User: The target is an ATP-binding protein from Solibacillus: MKRMVLFTIGPTHSGKSSFARKLEQELEQVVVLDQDLQAEFLNAHYEKLVPQTGPNLLKFMLSETLLRYAIEKTAYHLILCNSNIYLAPRQQLLERFFPSEQFVRVFVYFDVPEATLLARIEQTLRDTKLFRDPNFTYEELLQSQLPQIDPPFSDEADYLLTVNGMTNFKQLIEEINEIIQKECSL
The starting antibody Fv, numbered sequentially along each chain, is: VH: EVKLEESGGGLVQPGGSMKLSCVASGIKLSNYIISWVRQSPEKGLEWVAEINMRIKGYATHYAASVKGRFTISRDDSKSSVYLQMNNLRPEDTGIYYCTTEPPERYYFQYWGQGTSLTVSS VL: DIVLTQSPASLAVSLGQRATISCRASESLYFFNLDSRNWFQQRPGQPPKLLIYAARYLYSGVPARFSGSGSGTDFSLNIHPMEEDDTAMYFCQQSLEYPYTFGGGTKLEIK

Predicted starting complex, target first:
Amino acid sequence: MKRMVLFTIGPTHSGKSSFARKLEQELEQVVVLDQDLQAEFLNAHYEKLVPQTGPNLLKFMLSETLLRYAIEKTAYHLILCNSNIYLAPRQQLLERFFPSEQFVRVFVYFDVPEATLLARIEQTLRDTKLFRDPNFTYEELLQSQLPQIDPPFSDEADYLLTVNGMTNFKQLIEEINEIIQKECSL
Amino acid sequence: EVKLEESGGGLVQPGGSMKLSCVASGIKLSNYIISWVRQSPEKGLEWVAEINMRIKGYATHYAASVKGRFTISRDDSKSSVYLQMNNLRPEDTGIYYCTTEPPERYYFQYWGQGTSLTVSS
Amino acid sequence: DIVLTQSPASLAVSLGQRATISCRASESLYFFNLDSRNWFQQRPGQPPKLLIYAARYLYSGVPARFSGSGSGTDFSLNIHPMEEDDTAMYFCQQSLEYPYTFGGGTKLEIK
Repeated sequence: MKRMVLFTIGPTHSGKSSFARKLEQELEQVVVLDQDLQAEFLNAHYEKLVPQTGPNLLKFMLSETLLRYAIEKTAYHLILCNSNIYLAPRQQLLERFFPSEQFVRVFVYFDVPEATLLARIEQTLRDTKLFRDPNFTYEELLQSQLPQIDPPFSDEADYLLTVNGMTNFKQLIEEINEIIQKECSL
Repeated sequence: EVKLEESGGGLVQPGGSMKLSCVASGIKLSNYIISWVRQSPEKGLEWVAEINMRIKGYATHYAASVKGRFTISRDDSKSSVYLQMNNLRPEDTGIYYCTTEPPERYYFQYWGQGTSLTVSS
Repeated sequence: DIVLTQSPASLAVSLGQRATISCRASESLYFFNLDSRNWFQQRPGQPPKLLIYAARYLYSGVPARFSGSGSGTDFSLNIHPMEEDDTAMYFCQQSLEYPYTFGGGTKLEIK
């Protein structure tokens, strides 16, 4: 039986995490692997081990360990909830960990207009006034991401689903469940 | 079109000082990590210094050979980066390039044409 | 420091033939989906120019006659067919750990 792997693809505030959480809540056989949670854990509890600048090597080593366990020791469908906005990292994950004979490869691309993303950032600040790092702003993060996005090609995965900020997550989850029933049932 | 233009190189005696500048156009420099890379016949290409983006606190890193003598800085409002070089040595001689790295790409993307520095008595 | 050892130091290749340049890293340059195995071209009188990133991905505008491959600590640049404009220095490079480092370079010429 094939399993599904699903990549969320999009910049900050595109709705990736909200979608991934909702999908995991509605489908018992799905697990979300979220690199931001791993980074938060390391920063909160192992800050001395986290590089201040440069590649966050520890985060990537932890991510690989967690993914290998999920693949080798479980039968869950997997959601990689990261920005995944760069071509090479997406393809390297697929080639290294998700062979097509074992996995149905699904991309969910959050193609949300910049104005909508900026409005969401402003709303987050109004709803929560909490910044953990005074030198960090989500607007600056978004501005660094947008010019660097490699939009996914339709042939990078078995399925490419596009979200534009108006998309109803219920309908999207229903489509994903249909893909699972079609490709991963038996 | 993206363009990086270095300036400020020239001839200087050992122990002297020099300040290099790099001005960017065609990109929003504040979205990039910036490095200086130098080149000489003896050492080839050598990374010298890095300054990160504002969201990383403008953190800096230096090659051991220049640490304590060189200071990298940036002014995003002028789309510029600088390298203050003090106590120069003959081994600092070379062509100095400014180069940009987009975050989380792990490569140098854009390069200037370079400015030549000669440290000779 | 991560040492990048390039070979050969110099290579002459006839027009239309294959050129292969090798790089060996003293440590792994990739984990999970972080990959810092890069190749640069430097034509005479010009700055370095990114050719290949993450071992095998062509940078925008780079001709398909350039290709890269690698496994573990070893990675290579391949040029086929060799053209006159490919006469240059070639450098492997890593940005995984400070200090970022380059290979010693390979001078590629038309035979």
All structures and binding effects here are computational predictions, not experimental measurements.

What does heavy A59->E + heavy Y106->T do?

Advisor: It is expected to reduce affinity sharply. Heavy A59 rests against target T53 and heavy Y106 against target P55, but the mutant has no reliable modelled placement, so the cause is unclear.

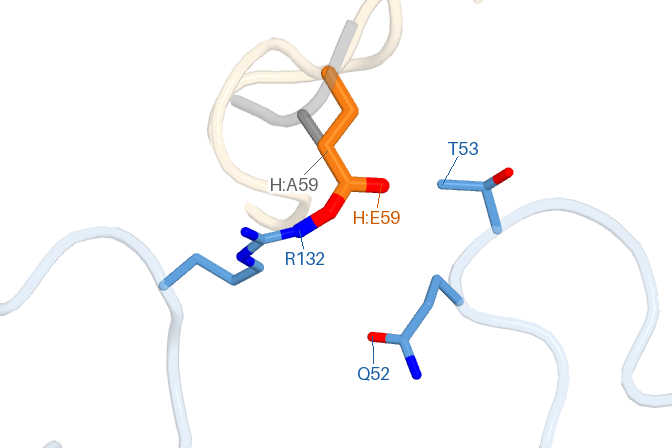
Heavy A59->E near target Q52, T53 and R132, with the old side chain gray, the new orange and target residues blue. These views use one predicted model apiece and draw its polar contacts as dashes; some don't hold up in repeat predictions, and the text doesn't count them.

User: And heavy N31->I + heavy I55->M?

Advisor: The modelled interface improves, making this the best design so far. In CDR-H1, heavy I31 trades a hydrogen bond to the target Q143 backbone for packing against Q143 and S144. In CDR-H2, heavy M55 reaches beyond target E140 to F136 and L141, nonpolar neighbors that plausibly suit flexible methionine. Either change could be responsible.

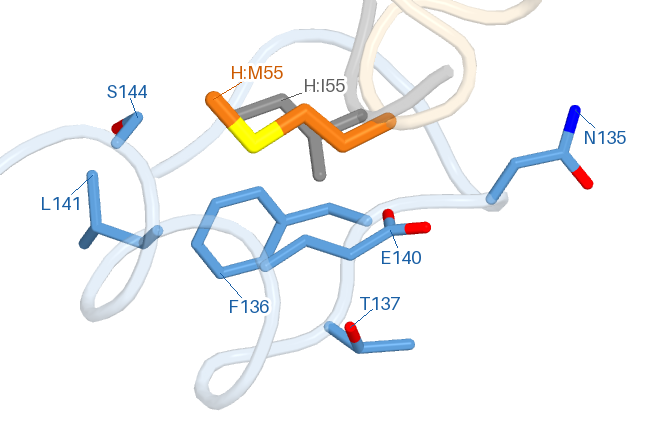
Heavy I55->M with target F136, E140 and L141.

User: Building on that, heavy Y106->I + light Y57->R?

Advisor: This is predicted to be very harmful. The tyrosines cover target P55 (heavy Y106) and A88, Q91 and Q92 (light Y57). Their replacements' contacts are unknown because the mutant cannot be placed with confidence.

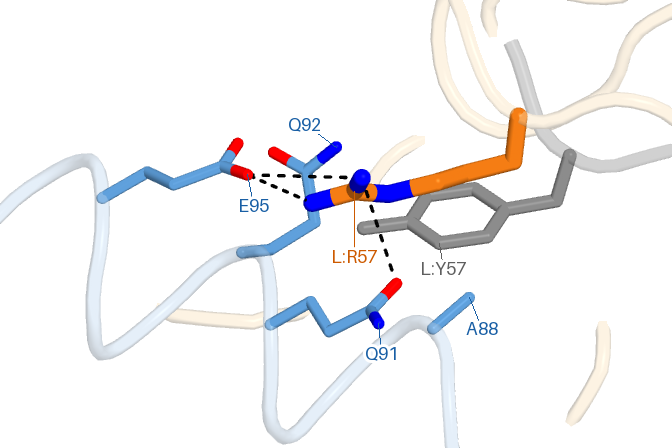
Light Y57->R with target A88, Q91 and Q92.

User: What about light F32->L + light A54->L + light Y57->V?

Advisor: The modelled interface deteriorates badly. Light L32 gains target F97 but loses L67, and light L54 settles against target A88, P89 and Q92. Light V57 keeps only target A88, giving up Q92 and a hydrogen bond to Q91. Smaller replacements for the rings may cover these helices less well.

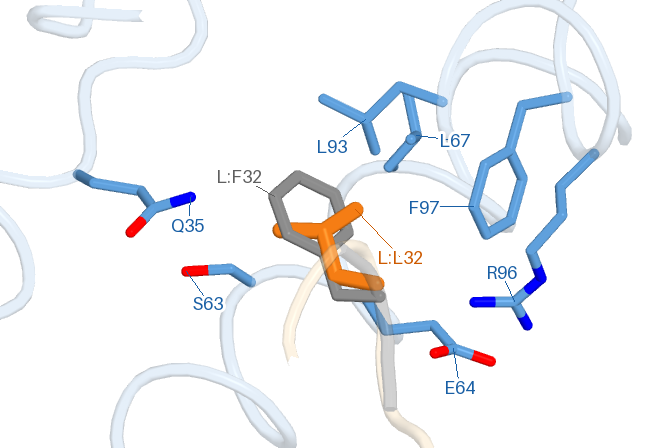
Light F32->L among target E64, L67, L93 and F97.

User: Heavy G57->T + light S95->T?

Advisor: The pair is expected to hurt. Heavy G57's backbone hydrogen bond to target D133 disappears, as does heavy P103's to target Y86. Light 95 only grazes target P55 either way.

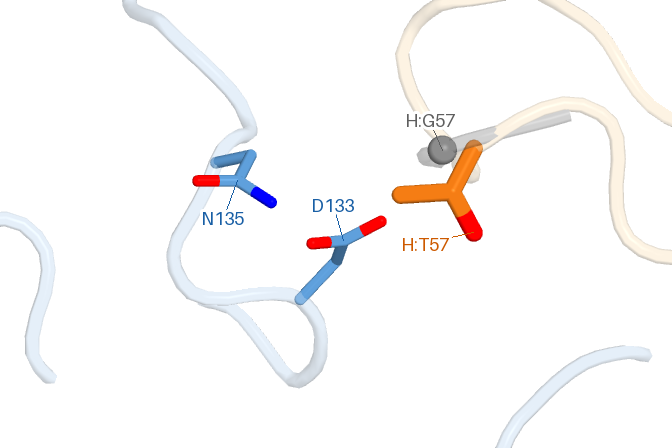
Heavy G57->T near target D133 and N135.

User: How does light Y30->F + light Y53->W fare?

Advisor: Predicted affinity falls. Light F30 keeps target R96 but loses Q92, while the bulkier light W53 still meets only target A88. Heavy M55 and P102 also lose target contacts, suggesting a wider shift.

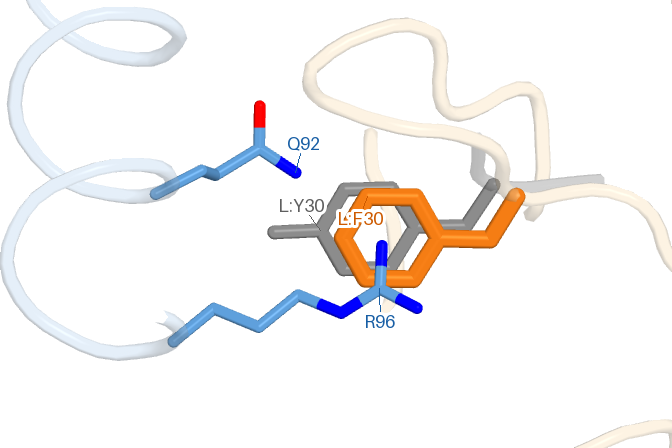
Light Y30->F with target Q92 and R96.

User: Heavy P102->V + light S95->Y?

Advisor: This is predicted to be harmless, without displacing the best design so far. Heavy V102 preserves contact with target Q148. Light Y95 leans more firmly on target P55, but light Y98 loses its hydrogen bonds to target T53 and G54.

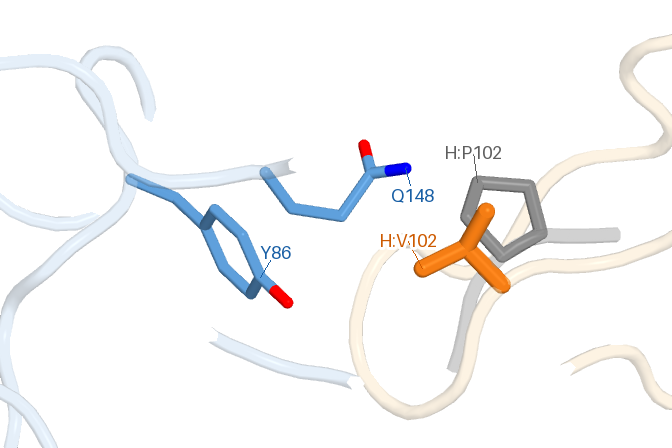
Heavy P102->V with target Y86 and Q148.

User: Heavy Y106->I + light F32->W?

Advisor: A large drop in affinity is expected. Heavy I106 scarcely reaches target P55. Light W32 adds target F97 but loses a backbone hydrogen bond to E64. Each mutant replacing heavy Y106 so far fares badly, hinting that its ring against the proline matters, though it never changes alone.

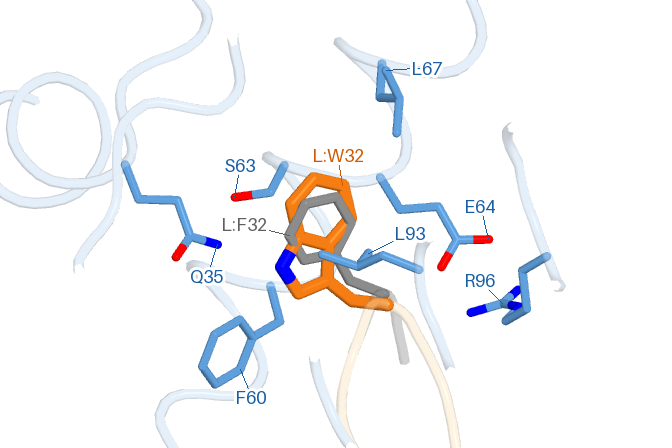
Light F32->W among target F60, E64, L93 and R96.

User: What happens with heavy R105->K + light D35->R?

Advisor: The modelled interface deteriorates severely, leaving no dependable binding arrangement. Originally, heavy R105 forms a salt bridge with target D150, and light D35 a hydrogen bond with target Q92. Lysine keeps the charge, whereas light R35 reverses it and adds bulk, making it the likelier, unproven culprit.

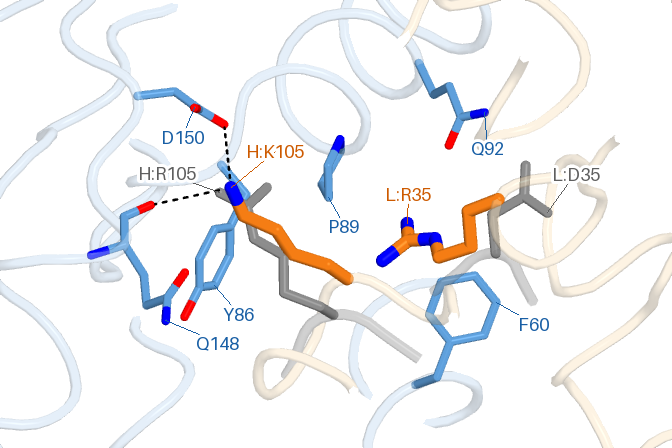
Heavy R105->K and light D35->R with target Y86, Q92, Q148 and D150.

User: Heavy R54->V + light D35->S?

Advisor: These changes are predicted to be harmful. Heavy V54 touches target F136 but cannot keep arginine's salt bridge to E140. The shorter light S35 loses the hydrogen bond to target Q92. Either polar loss could matter.

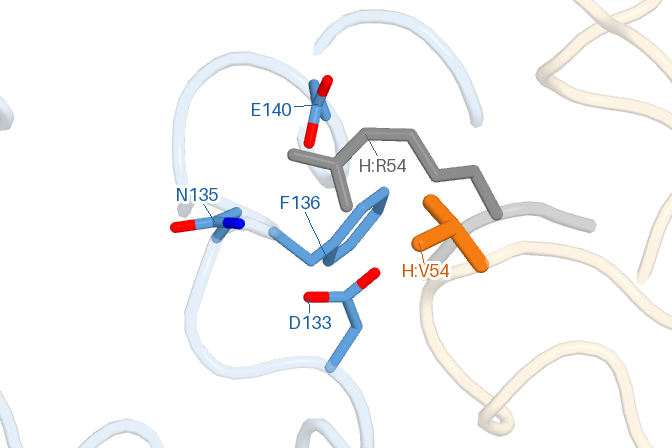
Heavy R54->V with target F136 and E140.

User: Heavy E50->S + heavy G57->N?

Advisor: Expected affinity stays about level, so neither change is kept. Heavy E50's faint contact with target T53 and heavy G57's hydrogen bond to target D133 both vanish, suggesting that neither is essential.

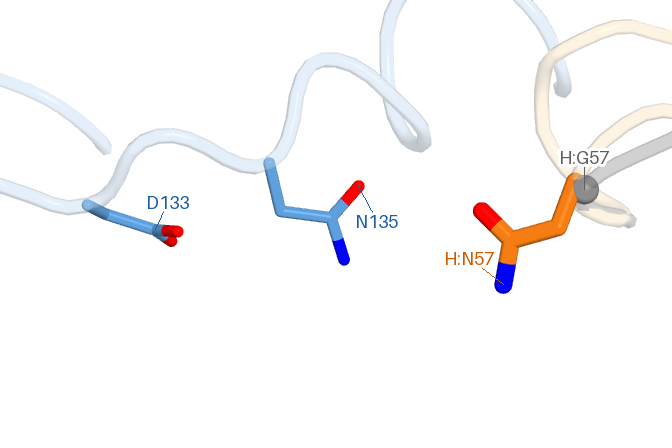
Heavy G57->N near target D133 and N135.

User: Heavy G57->R + heavy R105->Q?

Advisor: The modelled interface is about as good, and the best design so far stands. Heavy R57 just brushes target D133. Heavy Q105 loses the salt bridge to target D150 but still lies against Y86 and hydrogen-bonds to Q148, so a charge here appears dispensable.

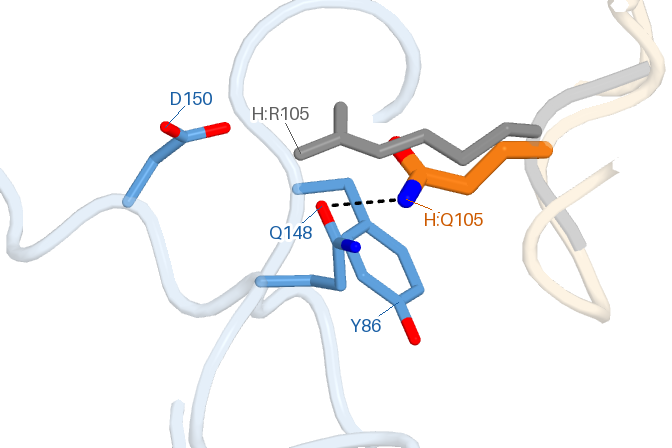
Heavy R105->Q with target Y86, Q148 and D150.

User: Heavy N52->R + heavy G57->Q?

Advisor: This mutant is expected to reduce affinity. Heavy R52 loses asparagine's slight contact with target T53, and light Y98's hydrogen bond there goes too. Heavy Q57 lacks the bond to target D133, but other mutants tolerate that, so disruption around T53 may matter more.

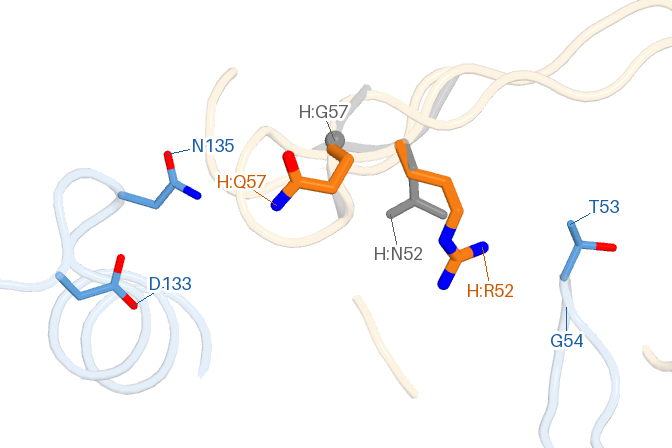
Heavy G57->Q and heavy N52->R near target T53, G54, D133 and N135.

User: Light Y53->T + light L96->Q?

Advisor: The predicted effect is neutral, and the pair is not kept. Light T53, in the framework, lets go of target A88, while light Q96 sits closer to target L57. The framework ring seems unnecessary.

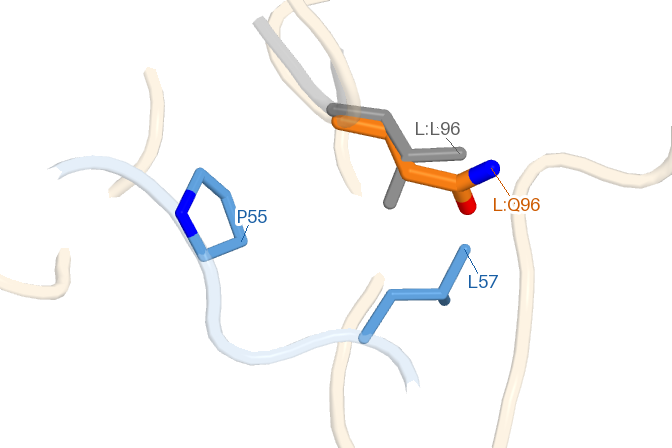
Light L96->Q with target P55 and L57.

User: Heavy P103->L + light Y98->L?

Advisor: Together they are expected to enhance affinity, giving a new best design so far. In CDR-H3, heavy L103 retains the backbone hydrogen bond to target Y86 and extends to S144. In CDR-L3, light L98 stays against target T53 without tyrosine's hydrogen bonds, while heavy E50 gains one to T53. Added packing and that new partner may outweigh the losses.

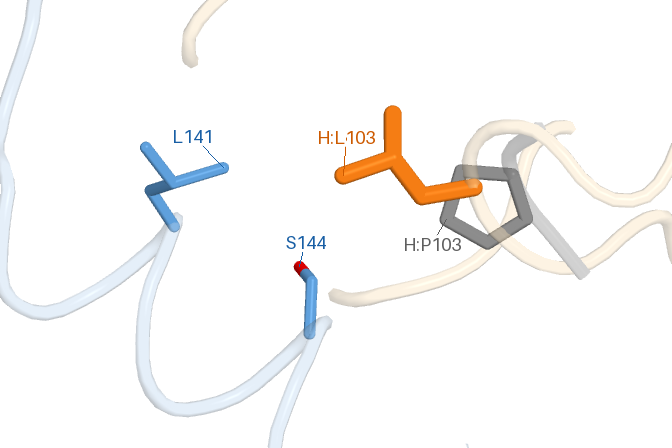
Heavy P103->L with target L141 and S144.

User: From there, light Y30->I + light F31->Y + light A55->G?

Advisor: The trio is expected to help and becomes the best design so far. In CDR-L1, light Y31 spreads from target L57 onto F60 and M61, a hydrophobic patch suited to a ring. Light I30 keeps target R96 but drops Q92, and light 55 has no stable contact before or after. Broader coverage may explain the gain, though no change is isolated.

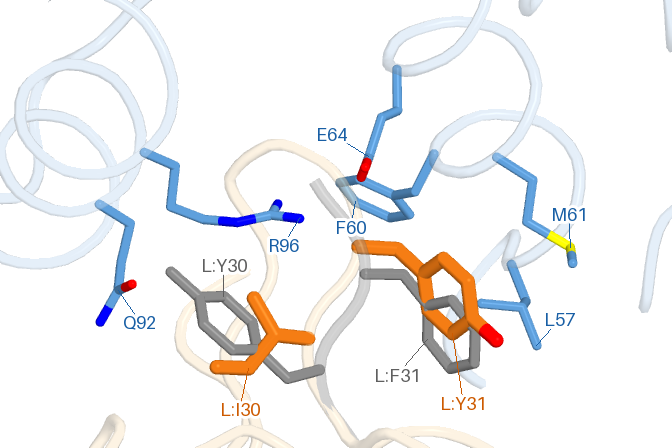
Light F31->Y and light Y30->I with target L57, F60, M61 and R96.

User: Heavy I31->V + heavy M55->S + light Y31->I?

Advisor: Predicted affinity hardly moves, so these are not kept. Heavy V31 still meets target Q143 and S144. Heavy S55 loses target T137 and L141 but gains F136 and a side-chain hydrogen bond to E140. Light I31 exchanges target L57 for E64. These trades may balance out.

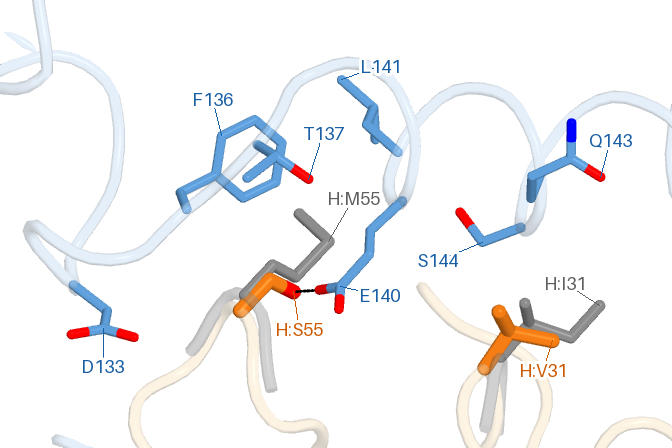
Heavy M55->S and heavy I31->V with target E140, L141, Q143 and S144.

User: Which design is best overall?

Advisor: The one with heavy N31->I + I55->M + P103->L and light Y30->I + F31->Y + A55->G + Y98->L. Its interface is confidently modelled and predicted to be far better than the starting one.

Its sequence is: VH: EVKLEESGGGLVQPGGSMKLSCVASGIKLSIYIISWVRQSPEKGLEWVAEINMRMKGYATHYAASVKGRFTISRDDSKSSVYLQMNNLRPEDTGIYYCTTEPLERYYFQYWGQGTSLTVSS VL: DIVLTQSPASLAVSLGQRATISCRASESLIYFNLDSRNWFQQRPGQPPKLLIYAGRYLYSGVPARFSGSGSGTDFSLNIHPMEEDDTAMYFCQQSLELPYTFGGGTKLEIK

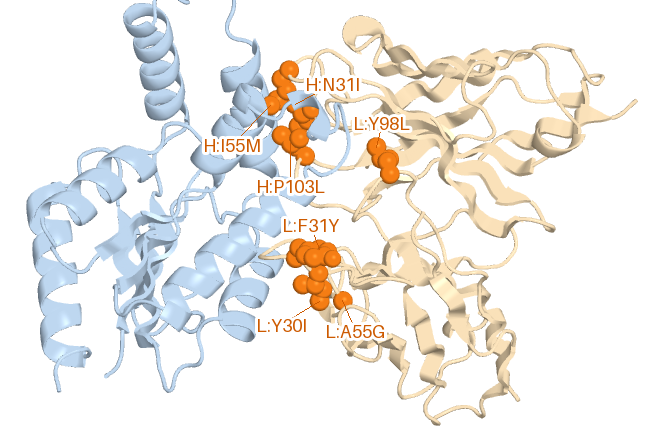
The final complex, with the target pale blue, the binder pale orange and side chains differing from the start as orange spheres.

User: What does this target want from a binder?

Advisor: The predictions favor hydrophobic coverage supported by polar contacts, though changes always come in groups, so individual preferences are inferred. Light F32 lies among target F60, L67 and L93, with tyrosine or isoleucine at light 31 covering F60 and M61. Heavy Y106 against target P55 and light Y57 against target A88 and Q91 look best kept as tyrosines, and light D35 as target Q92's hydrogen-bond partner.

Along target E140 to Q148, the models favor isoleucine or valine at heavy 31, arginine at heavy 54, methionine or serine at heavy 55 and leucine at heavy 103. Heavy 105 accepts arginine or glutamine beside target Y86 and Q148. Around target T53, light L98 goes well with hydrogen bonds from heavy E50 and N52.

Above all, avoid replacing heavy Y106, light Y57 or light F32, or putting arginine at light 35: every such mutant is predicted to be much worse.